# Designing a minibinder for a Basidiobolus C2 domain protein

The target is a C2 domain-containing protein from Basidiobolus meristosporus CBS 931.73.

Target sequence: MTKCSLPLYLKMSAQVTVIEGRNLKNNDLFDKIDPIFKLYTGHGITSKEKTSAKKNDTNPVYNETFTLKYDNSHSELHVELLDREMMGLDTDKVGSTIVSLQEVASLGSVDRWYTLQNKHGKSVGEVHLLINIV

Starting binder: EEEGLSEEELLAKYKKEAKKIERYFNTYRKMGYSEDQAAMMIAKMYMEKSKNADKIIQRILDKGQVSSFIKKYMKKAVKQYKKENQ

Folding the sequences together gives this model.
């Protein structure tokens, strides 16, 4: 009677490859950034993944792949551009984008550039993502 | 530079960076570095962020309201960095 027919929804995942960034901007005062991308799906308590930090690179190449949860409460992929500062003790969120994982699932996979926007809606560069639902 | 931001917006950014400089200076001091060492480490970090970094740092120090104590060491460090790397 309480036989949950398996948590099949818990088997879905998004494989996200952060391929590269381009034209990434710092905080309006400086030309250069030490970029990290932080990725997560859903609210509050999800495991968050981070790329390596690149040093002083506005067009970083990562090719780093992460597996993130995808289900009814984890249906948006948040991708945040951070600038690593103060020996890693401080990071500034520079901008972000949100990707619908339902859209990715309907397409099968996505290989796209996404515009990163700061809190004022202004472009701060782009990120190239390859996303597969598995 | 100023065309992208109002003077009030620029001042807010200078104040934010000034608070970061004070935080980082105090962190290095807690780690055991001298005032001159802390200031030089911060100066090197900023000088790598832009070709105009010396000018930007001067504006942060002058307009961002860094304490006079830290400002003294920071100005000395930036001047020394430029001397050693010119």
């Amino acid at each position: 009677m309480t036989k949950c027919s398996l948590p099949l929804y818990l088997k879905m995942s998004a494989q996200v490859t952060v391929i590269e960034g381009r034209n990434l901007k710092n905080n309006d005062l400086f030309d250069k950034i030490d970029p990290i991308f932080k990725l997560y799906t859903g609210h509050g308590i999800t495991s968050k993944e981070k790329t390596s930090a690149k040093k002083n690179d506005t067009n970083p190449v990562y090719n780093e792949t992460f597996t993130l949860k995808y289900d009814n409460s984890h249906s948006e992929l948040h991708v945040e551009l951070l600038d690593r500062e103060m020996m890693g003790l401080d990071t500034d969120k520079v901008g972000s984008t949100i990707v619908s994982l339902q859209e990715v699932a309907s397409l099968g996979s996505v290989d796209r550039w996404y515009t990163l926007q700061n809190k004022h809606g202004k472009s701060v560069g782009e990120v190239h993502l390859l996303i597969n639902i598995v | 530079e100023e065309e992208g931001l109002s003077e009030e917006e620029l001042l807010a950014k200078y104040k934010k960076e000034a608070k970061k400089i004070e935080r980082y200076f105090n962190t290095y001091r807690k780690m055991g570095y001298s005032e001159d060492q802390a200031a030089m480490m911060i100066a090197k970090m900023y000088m790598e962020k832009s070709k105009n970094a010396d000018k930007i740092i001067q504006r942060i120090l002058d307009k961002g309201q860094v304490s006079s104590f830290i400002k003294k060491y920071m100005k000395k460090a930036v001047k020394q960095y430029k001397k050693e790397n010119q």

All structures and binding effects here are computed rather than measured, and they could be mistaken.

## Round 1: E48Q

Glu48, in the binder's second helix, forms a salt bridge with target Lys55. Does E48Q give better predicted affinity than the starting design has?

Prediction: No, about equal affinity. Gln48 hydrogen-bonds to the same lysine, so a neutral polar partner seems sufficient. The starting binder remains the working design.

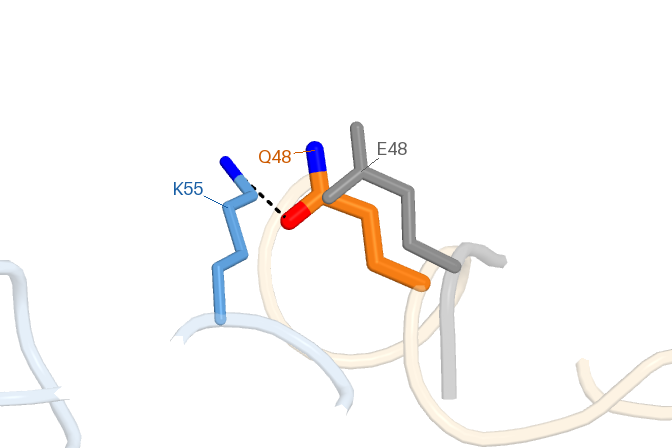
E48Q beside target Lys55, with the old side chain gray, the new one orange and target residues blue. In every panel, a dashed line is a polar contact in that particular model; the discussion ignores those that don't recur across predictions.

## Round 2: Y28H

Tyr28, in the binder's first helix, has no steady contact with the target. Does Y28H make the modelled binding less effective?

Prediction: No, equally effective. His28 only grazes target Met86, probably too lightly to matter, while binder Glu17 slips off target Phe30. The change is not kept.

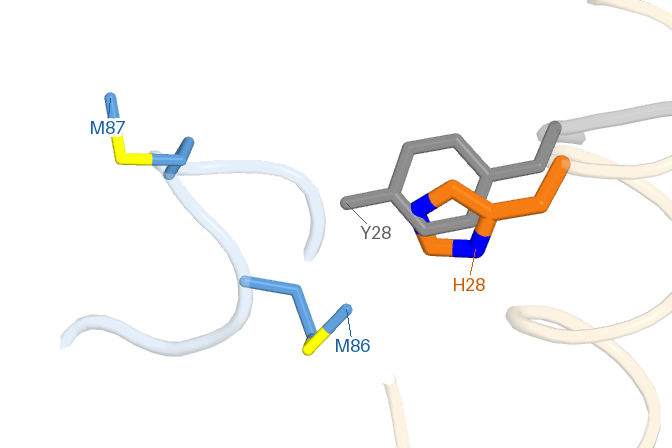
Y28H with target Met86 and Met87.

## Round 3: Y14I

Binder Tyr14, in the first helix, rests against target Leu29. Would swapping the working design for the Y14I variant improve our predicted hit?

Prediction: No, a large setback. The variant has no reliable bound pose, so its contacts cannot explain the result. Isoleucine is hydrophobic too, but may lack the reach to cover Leu29 or support the binder's fold. Tyr14 stays.

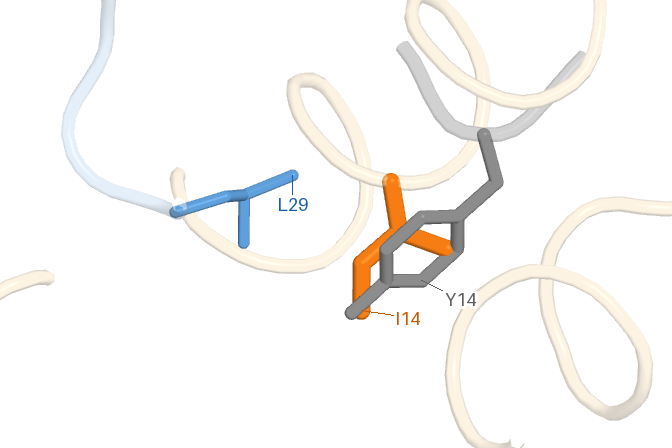
Y14I with target Leu29.

## Round 4: E17F

Glu17, in the binder's first helix, hydrogen-bonds to target Asn27 and lies against Phe30. What does E17F do to computed binding?

Prediction: It enhances binding. Phe17 packs against target Asp28, Leu29 and Phe30. Binder Lys16 and Lys49 gain salt bridges to target Asp28 and Asp34, and binder Met45 meets target Glu85. A ring likely suits this loop's greasy side chains better than an acid does. E17F enters the working design.

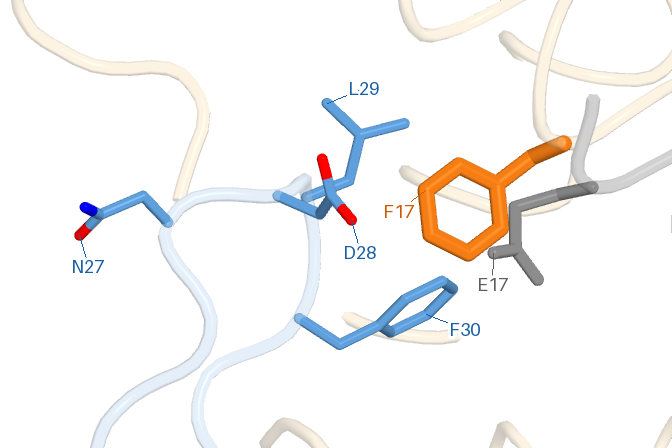
E17F with target Asn27, Asp28, Leu29 and Phe30.

## Round 5: Y24L

Binder Tyr24, in the first helix, packs against target Glu85, Met86 and Asp90 and hydrogen-bonds to both acids. Is the Y24L variant expected to bind worse?

Prediction: Yes, worse. Leu24 keeps only Met86, and binder Thr27 and Met31 lose their packing nearby. Tyrosine probably fits because it offers both a ring for the methionine and a hydroxyl for the acids. It is retained.

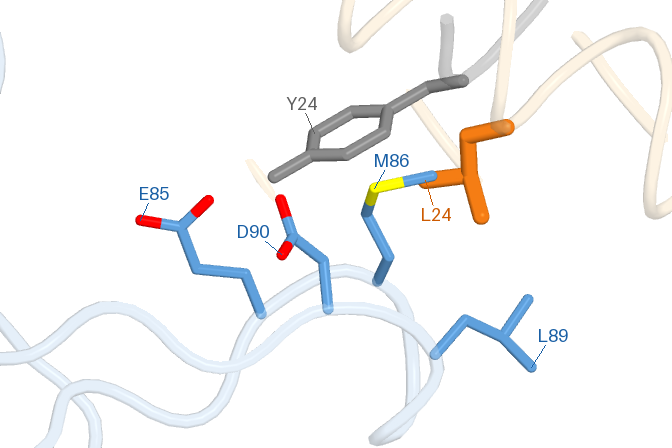
Y24L with target Glu85, Met86, Leu89 and Asp90.

## Round 6: F17T

Binder Phe17 covers target Asp28, Leu29 and Phe30. Does F17T give better predicted affinity than the working design has?

Prediction: No, poorer affinity. Thr17 just brushes Asp28 and Phe30, and binder Lys13 and Lys16 lose their salt bridges to Asp28. Threonine appears too small to hold this loop close, and Phe17 stays.

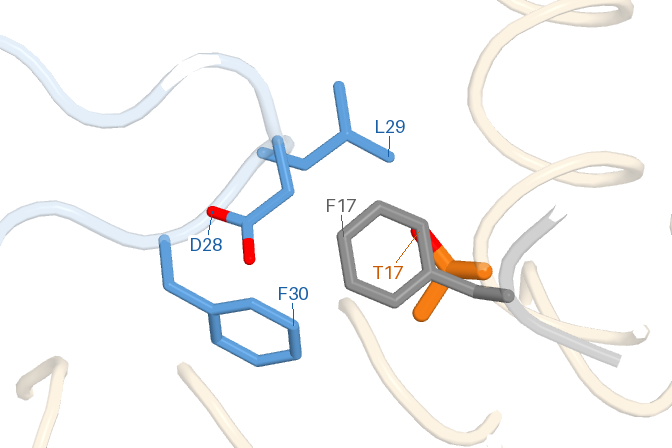
F17T with target Asp28, Leu29 and Phe30.

## Round 7: K13Y, Y24K and K49R

In the binder's first helix, Lys13 pairs with target Asp28 and touches Leu29, while Tyr24 contacts Glu85, Met86 and Asp90. Binder Lys49, in the second helix, packs against target Phe30, bonds backbone to backbone with Asp31 and Lys32, and pairs with Asp34 and Asp83. Do K13Y, Y24K and K49R together make the modelled binding less effective?

Prediction: Yes, far less effective. Tyr13 keeps only Leu29. Lys24 forms salt bridges with Glu85 and Asp90 and still touches Met86. Arg49 retains the salt bridges and leans on Lys32, but loses Phe30 and the backbone bonds. A looser grip on the Asp28 to Lys32 loop is a plausible cause, though no single change can be blamed. All are discarded.

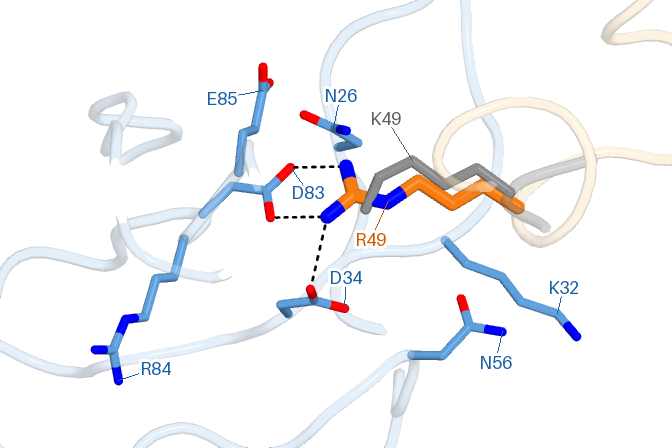
K49R with target Asn26, Lys32, Asp34, Asn56, Asp83, Arg84 and Glu85.

## Round 8: F17Q

The ring of binder Phe17 sits against target Asp28, Leu29 and Phe30. Would moving to the F17Q variant improve our predicted hit?

Prediction: No, a setback. Gln17 reaches the same residues but only skims them, and binder Lys13 lets go of Asp28. Together with glutamate and threonine, this suggests that a polar side chain cannot replace the broad ring, which is kept.

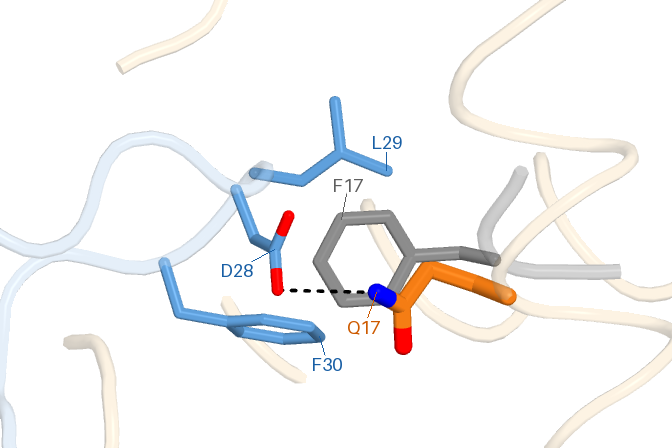
F17Q with target Asp28, Leu29 and Phe30.

## Round 9: L10T

Binder Leu10, in the first helix, makes only glancing contact with target Leu29. What does L10T do to computed binding?

Prediction: It impairs binding. Thr10 has no steady target contact, and binder Ile60 loses target Phe30. Leucine may help seat the hydrophobic residues around it, and it also favors a helix more than threonine does. Leu10 remains.

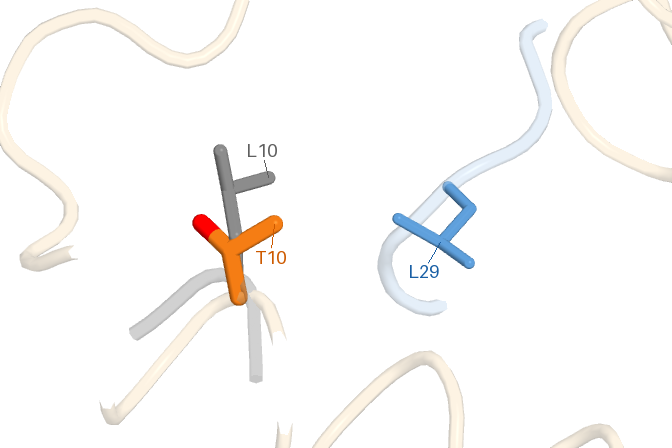
L10T with target Leu29.

## Round 10: Y46F

Binder Tyr46, in the second helix, packs against target Phe30. Is the Y46F variant expected to bind worse?

Prediction: No, about equally. Phe46 makes the same contact, so the hydroxyl looks dispensable. Neighboring Met45 shifts from target Glu85 to Met86. The working design keeps its tyrosine.

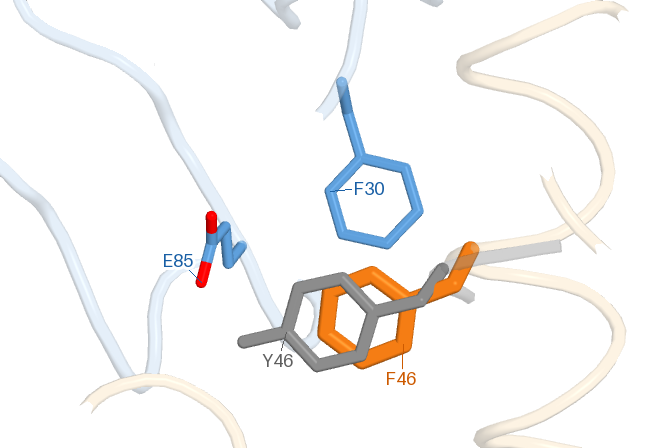
Y46F with target Phe30 and Glu85.

## Round 11: K20M, Y24G and E48W

Binder Lys20, in the first helix, forms salt bridges with target Glu85 and Asp92. Binder Tyr24 contacts target Glu85, Met86 and Asp90, and binder Glu48 pairs with target Lys55. Do K20M, Y24G and E48W together give better predicted affinity?

Prediction: No, poorer affinity. Met20 lies against Glu85 and Asp90, Gly24 hardly reaches Met86 and Met87, and Trp48 rests on Asn56. Binder Lys16 picks up Asp92, but this may not repay the lost ring and charge pairs. The individual effects cannot be separated, and none of the changes is kept.

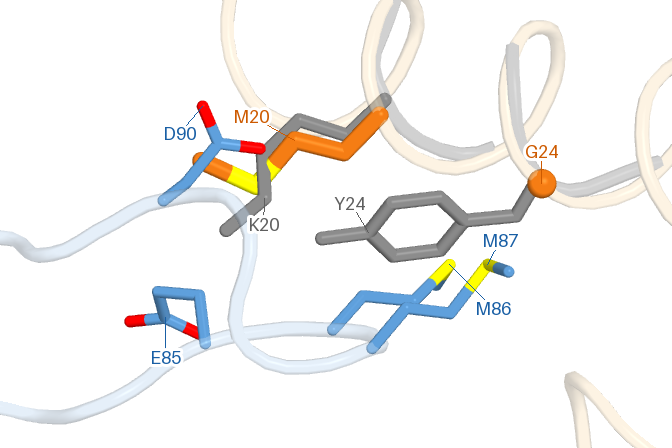
K20M and Y24G, with the old binder laid onto the new pose, beside target Glu85, Met86, Met87 and Asp90.

## Round 12: Y46A

Binder Tyr46 presents its ring to target Phe30. Does Y46A make the modelled binding less effective?

Prediction: Yes, far less effective. No trustworthy pose emerges, so there are no new contacts to read. Since phenylalanine is tolerated, the ring is probably what matters, whether for covering Phe30 or bracing the helices. Tyr46 stays.

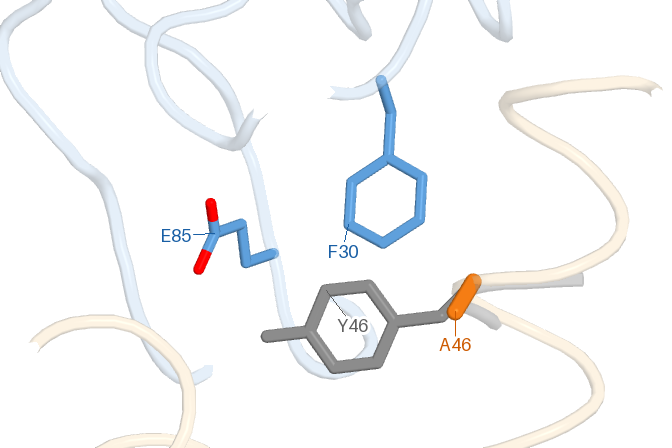
Y46A with target Phe30 and Glu85.

## Round 13: E1A

Glu1, on the binder's opening loop, makes backbone hydrogen bonds with target Asp28 and Leu29, and its charge lies near target Asp31. Would switching to the E1A variant improve our predicted hit?

Prediction: Yes, an improvement. Ala1 preserves those bonds, and binder Ser50 gains one to the Asp31 backbone. Binder Lys49 gives up target Asp83 and hydrogen-bonds to Asn56. Relief of repulsion between the acids is the likely benefit. E1A joins E17F in the working design.

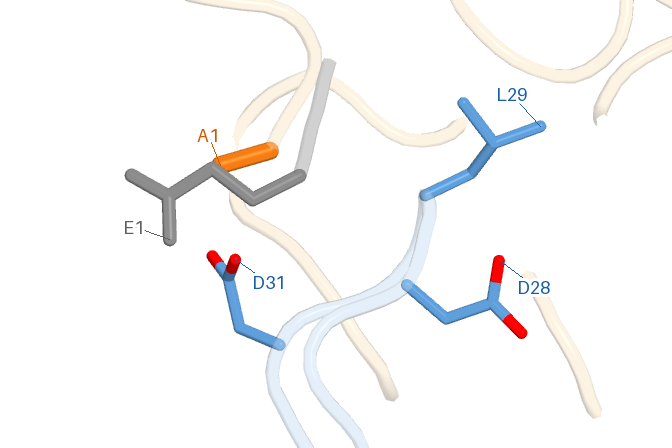
E1A with target Asp28, Leu29 and Asp31.

## Round 14: T27I, Y28F and M45Y

In the working design, first-helix Thr27 and Tyr28 both touch target Met86, and second-helix Met45 touches target Glu85. What do T27I, Y28F and M45Y together do to computed binding?

Prediction: They enhance binding. Ile27 packs against Leu89, Phe28 against Met86, Met87 and Leu89, and Tyr45 against Glu85 and Met86. Binder Tyr24, Ile42 and Tyr46 also add contacts on this patch, though Met31 loses Leu89. Fuller burial of these hydrophobic target residues probably explains the gain, but the credit belongs to the set. All three are carried forward.

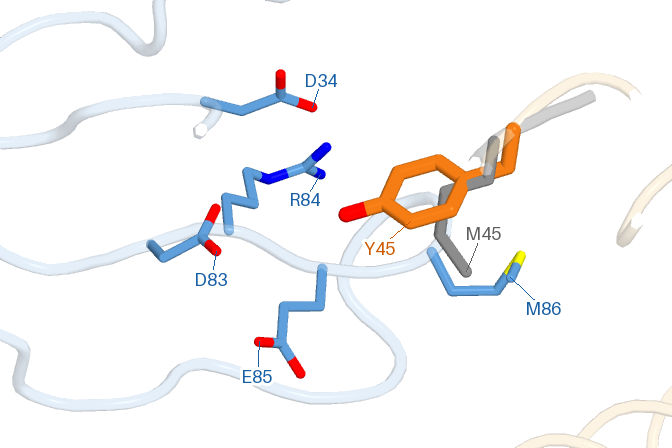
M45Y with target Asp34, Asp83, Arg84, Glu85 and Met86.

## Round 15: L10M, K13G and Y46R

Binder Leu10 grazes target Leu29. Binder Lys13 bonds to the target's Asn27 backbone, pairs with Asp28 and touches Leu29, while binder Tyr46 spans target Phe30 and Met86. Is a variant with L10M, K13G and Y46R expected to bind worse?

Prediction: Yes, much worse. Met10 has no lasting contact, Gly13 barely reaches Phe30, and Arg46 trades its packing for a salt bridge with Asp31. Binder Ala1 loses its backbone bonds, and Tyr14 slides from Leu29 to Phe30. Losing the ring at 46 may contribute, as Y46A suggests, but is not isolated here. The set is dropped.

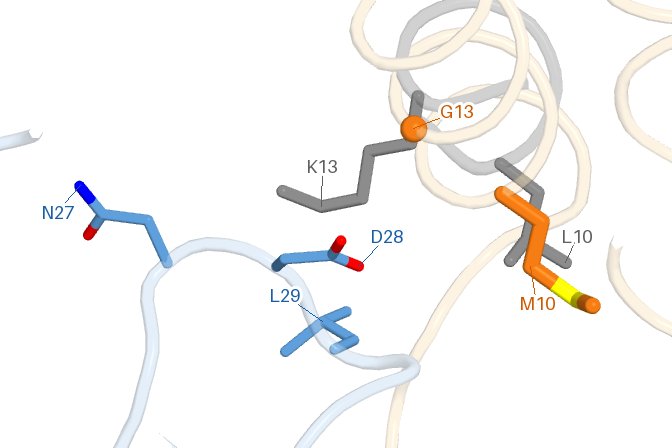
K13G and L10M with target Asn27, Asp28 and Leu29.

## Round 16: F17Y

Binder Phe17 still packs against target Asp28, Leu29 and Phe30. Does F17Y give better predicted affinity than the working design has?

Prediction: No, about equal affinity. Tyr17 keeps that packing and adds a hydrogen bond to Asp28, while binder Ala53 loses Phe30. The ring seems to do the work, and the new bond may merely replace one with water. Phe17 remains.

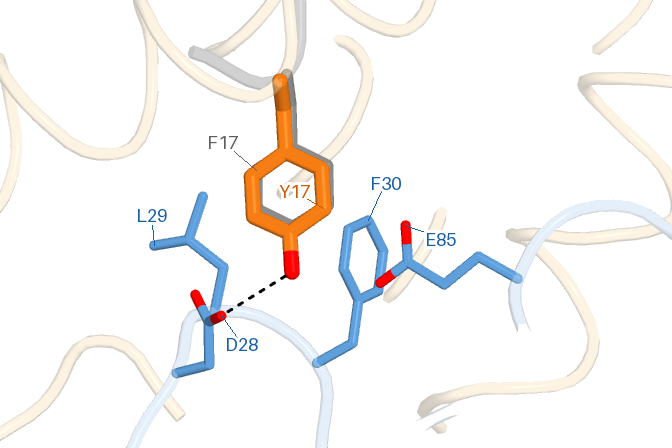
F17Y with target Asp28, Leu29, Phe30 and Glu85.

## Round 17: Y24W, I42T and K49T

Binder Tyr24 covers target Met86, Leu89 and Asp90, hydrogen-bonding to the last, and second-helix Ile42 touches Met86. Binder Lys49 contacts target Phe30, Lys32, Asp34 and Asn56, with backbone bonds to Asp31 and Lys32. Do Y24W, I42T and K49T together make the modelled binding less effective?

Prediction: Yes, far less effective. Trp24 keeps the packing without the hydrogen bond, Thr42 scarcely meets Met86, and Thr49 retains only packing on Lys32. Binder Glu48 and Ser50 also lose bonds. The collapse around position 49 may matter most, but the changes are not tested apart. None is adopted.

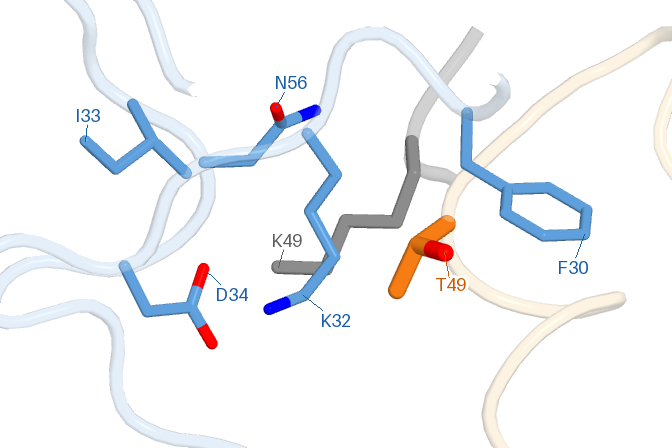
K49T with target Phe30, Lys32, Ile33, Asp34 and Asn56.

## Round 18: I60F

Ile60, in the binder's third helix, packs against target Leu29 and Phe30. Would swapping in the I60F variant improve our predicted hit?

Prediction: No, a setback. Phe60 touches the same pair, but binder Ala1 and Lys13 lose bonds to target Asp28, and Tyr14 loses Leu29. The larger ring may crowd a site that is already filled. Ile60 stays.

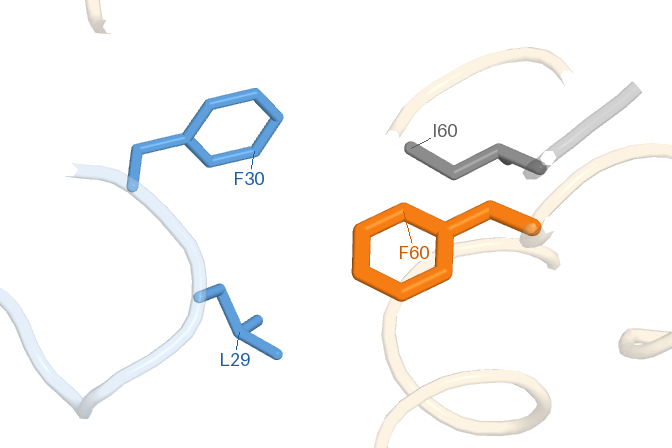
I60F with target Leu29 and Phe30.

## The final design

The best design overall comes from round 14 and carries E1A, E17F, T27I, Y28F and M45Y. It is predicted to bind far better than the starting binder, with a confidently modelled interface.

Final sequence: AEEGLSEEELLAKYKKFAKKIERYFNIFRKMGYSEDQAAMMIAKYYMEKSKNADKIIQRILDKGQVSSFIKKYMKKAVKQYKKENQ

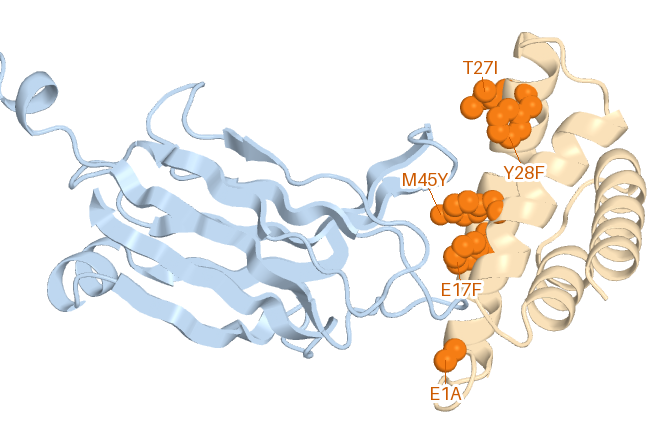
The final complex, with the target pale blue, the binder pale orange and side chains that differ from the start as orange spheres.

## What this target wants from a binder

The predictions favor a close hydrophobic fit around target Leu29 and Phe30. That means tyrosine at binder position 14, phenylalanine or tyrosine at 17 and 46, leucine at 10 and isoleucine at 60. They also favor covering target Met86, Met87 and Leu89 with binder Tyr24 and the jointly introduced Ile27, Phe28 and Tyr45.

Around these patches, the modelled interface meets the target's acids with binder Lys13, Lys16, Lys20, Arg23 and Lys49, the last also pairing backbones with the target loop. None of these is tested alone. Position 48 accepts glutamate or glutamine.

The predictions argue against an acid at position 1 near target Asp31, smaller or non-aromatic replacements for the rings at 14, 17, 24 and 46, and extra bulk at 60.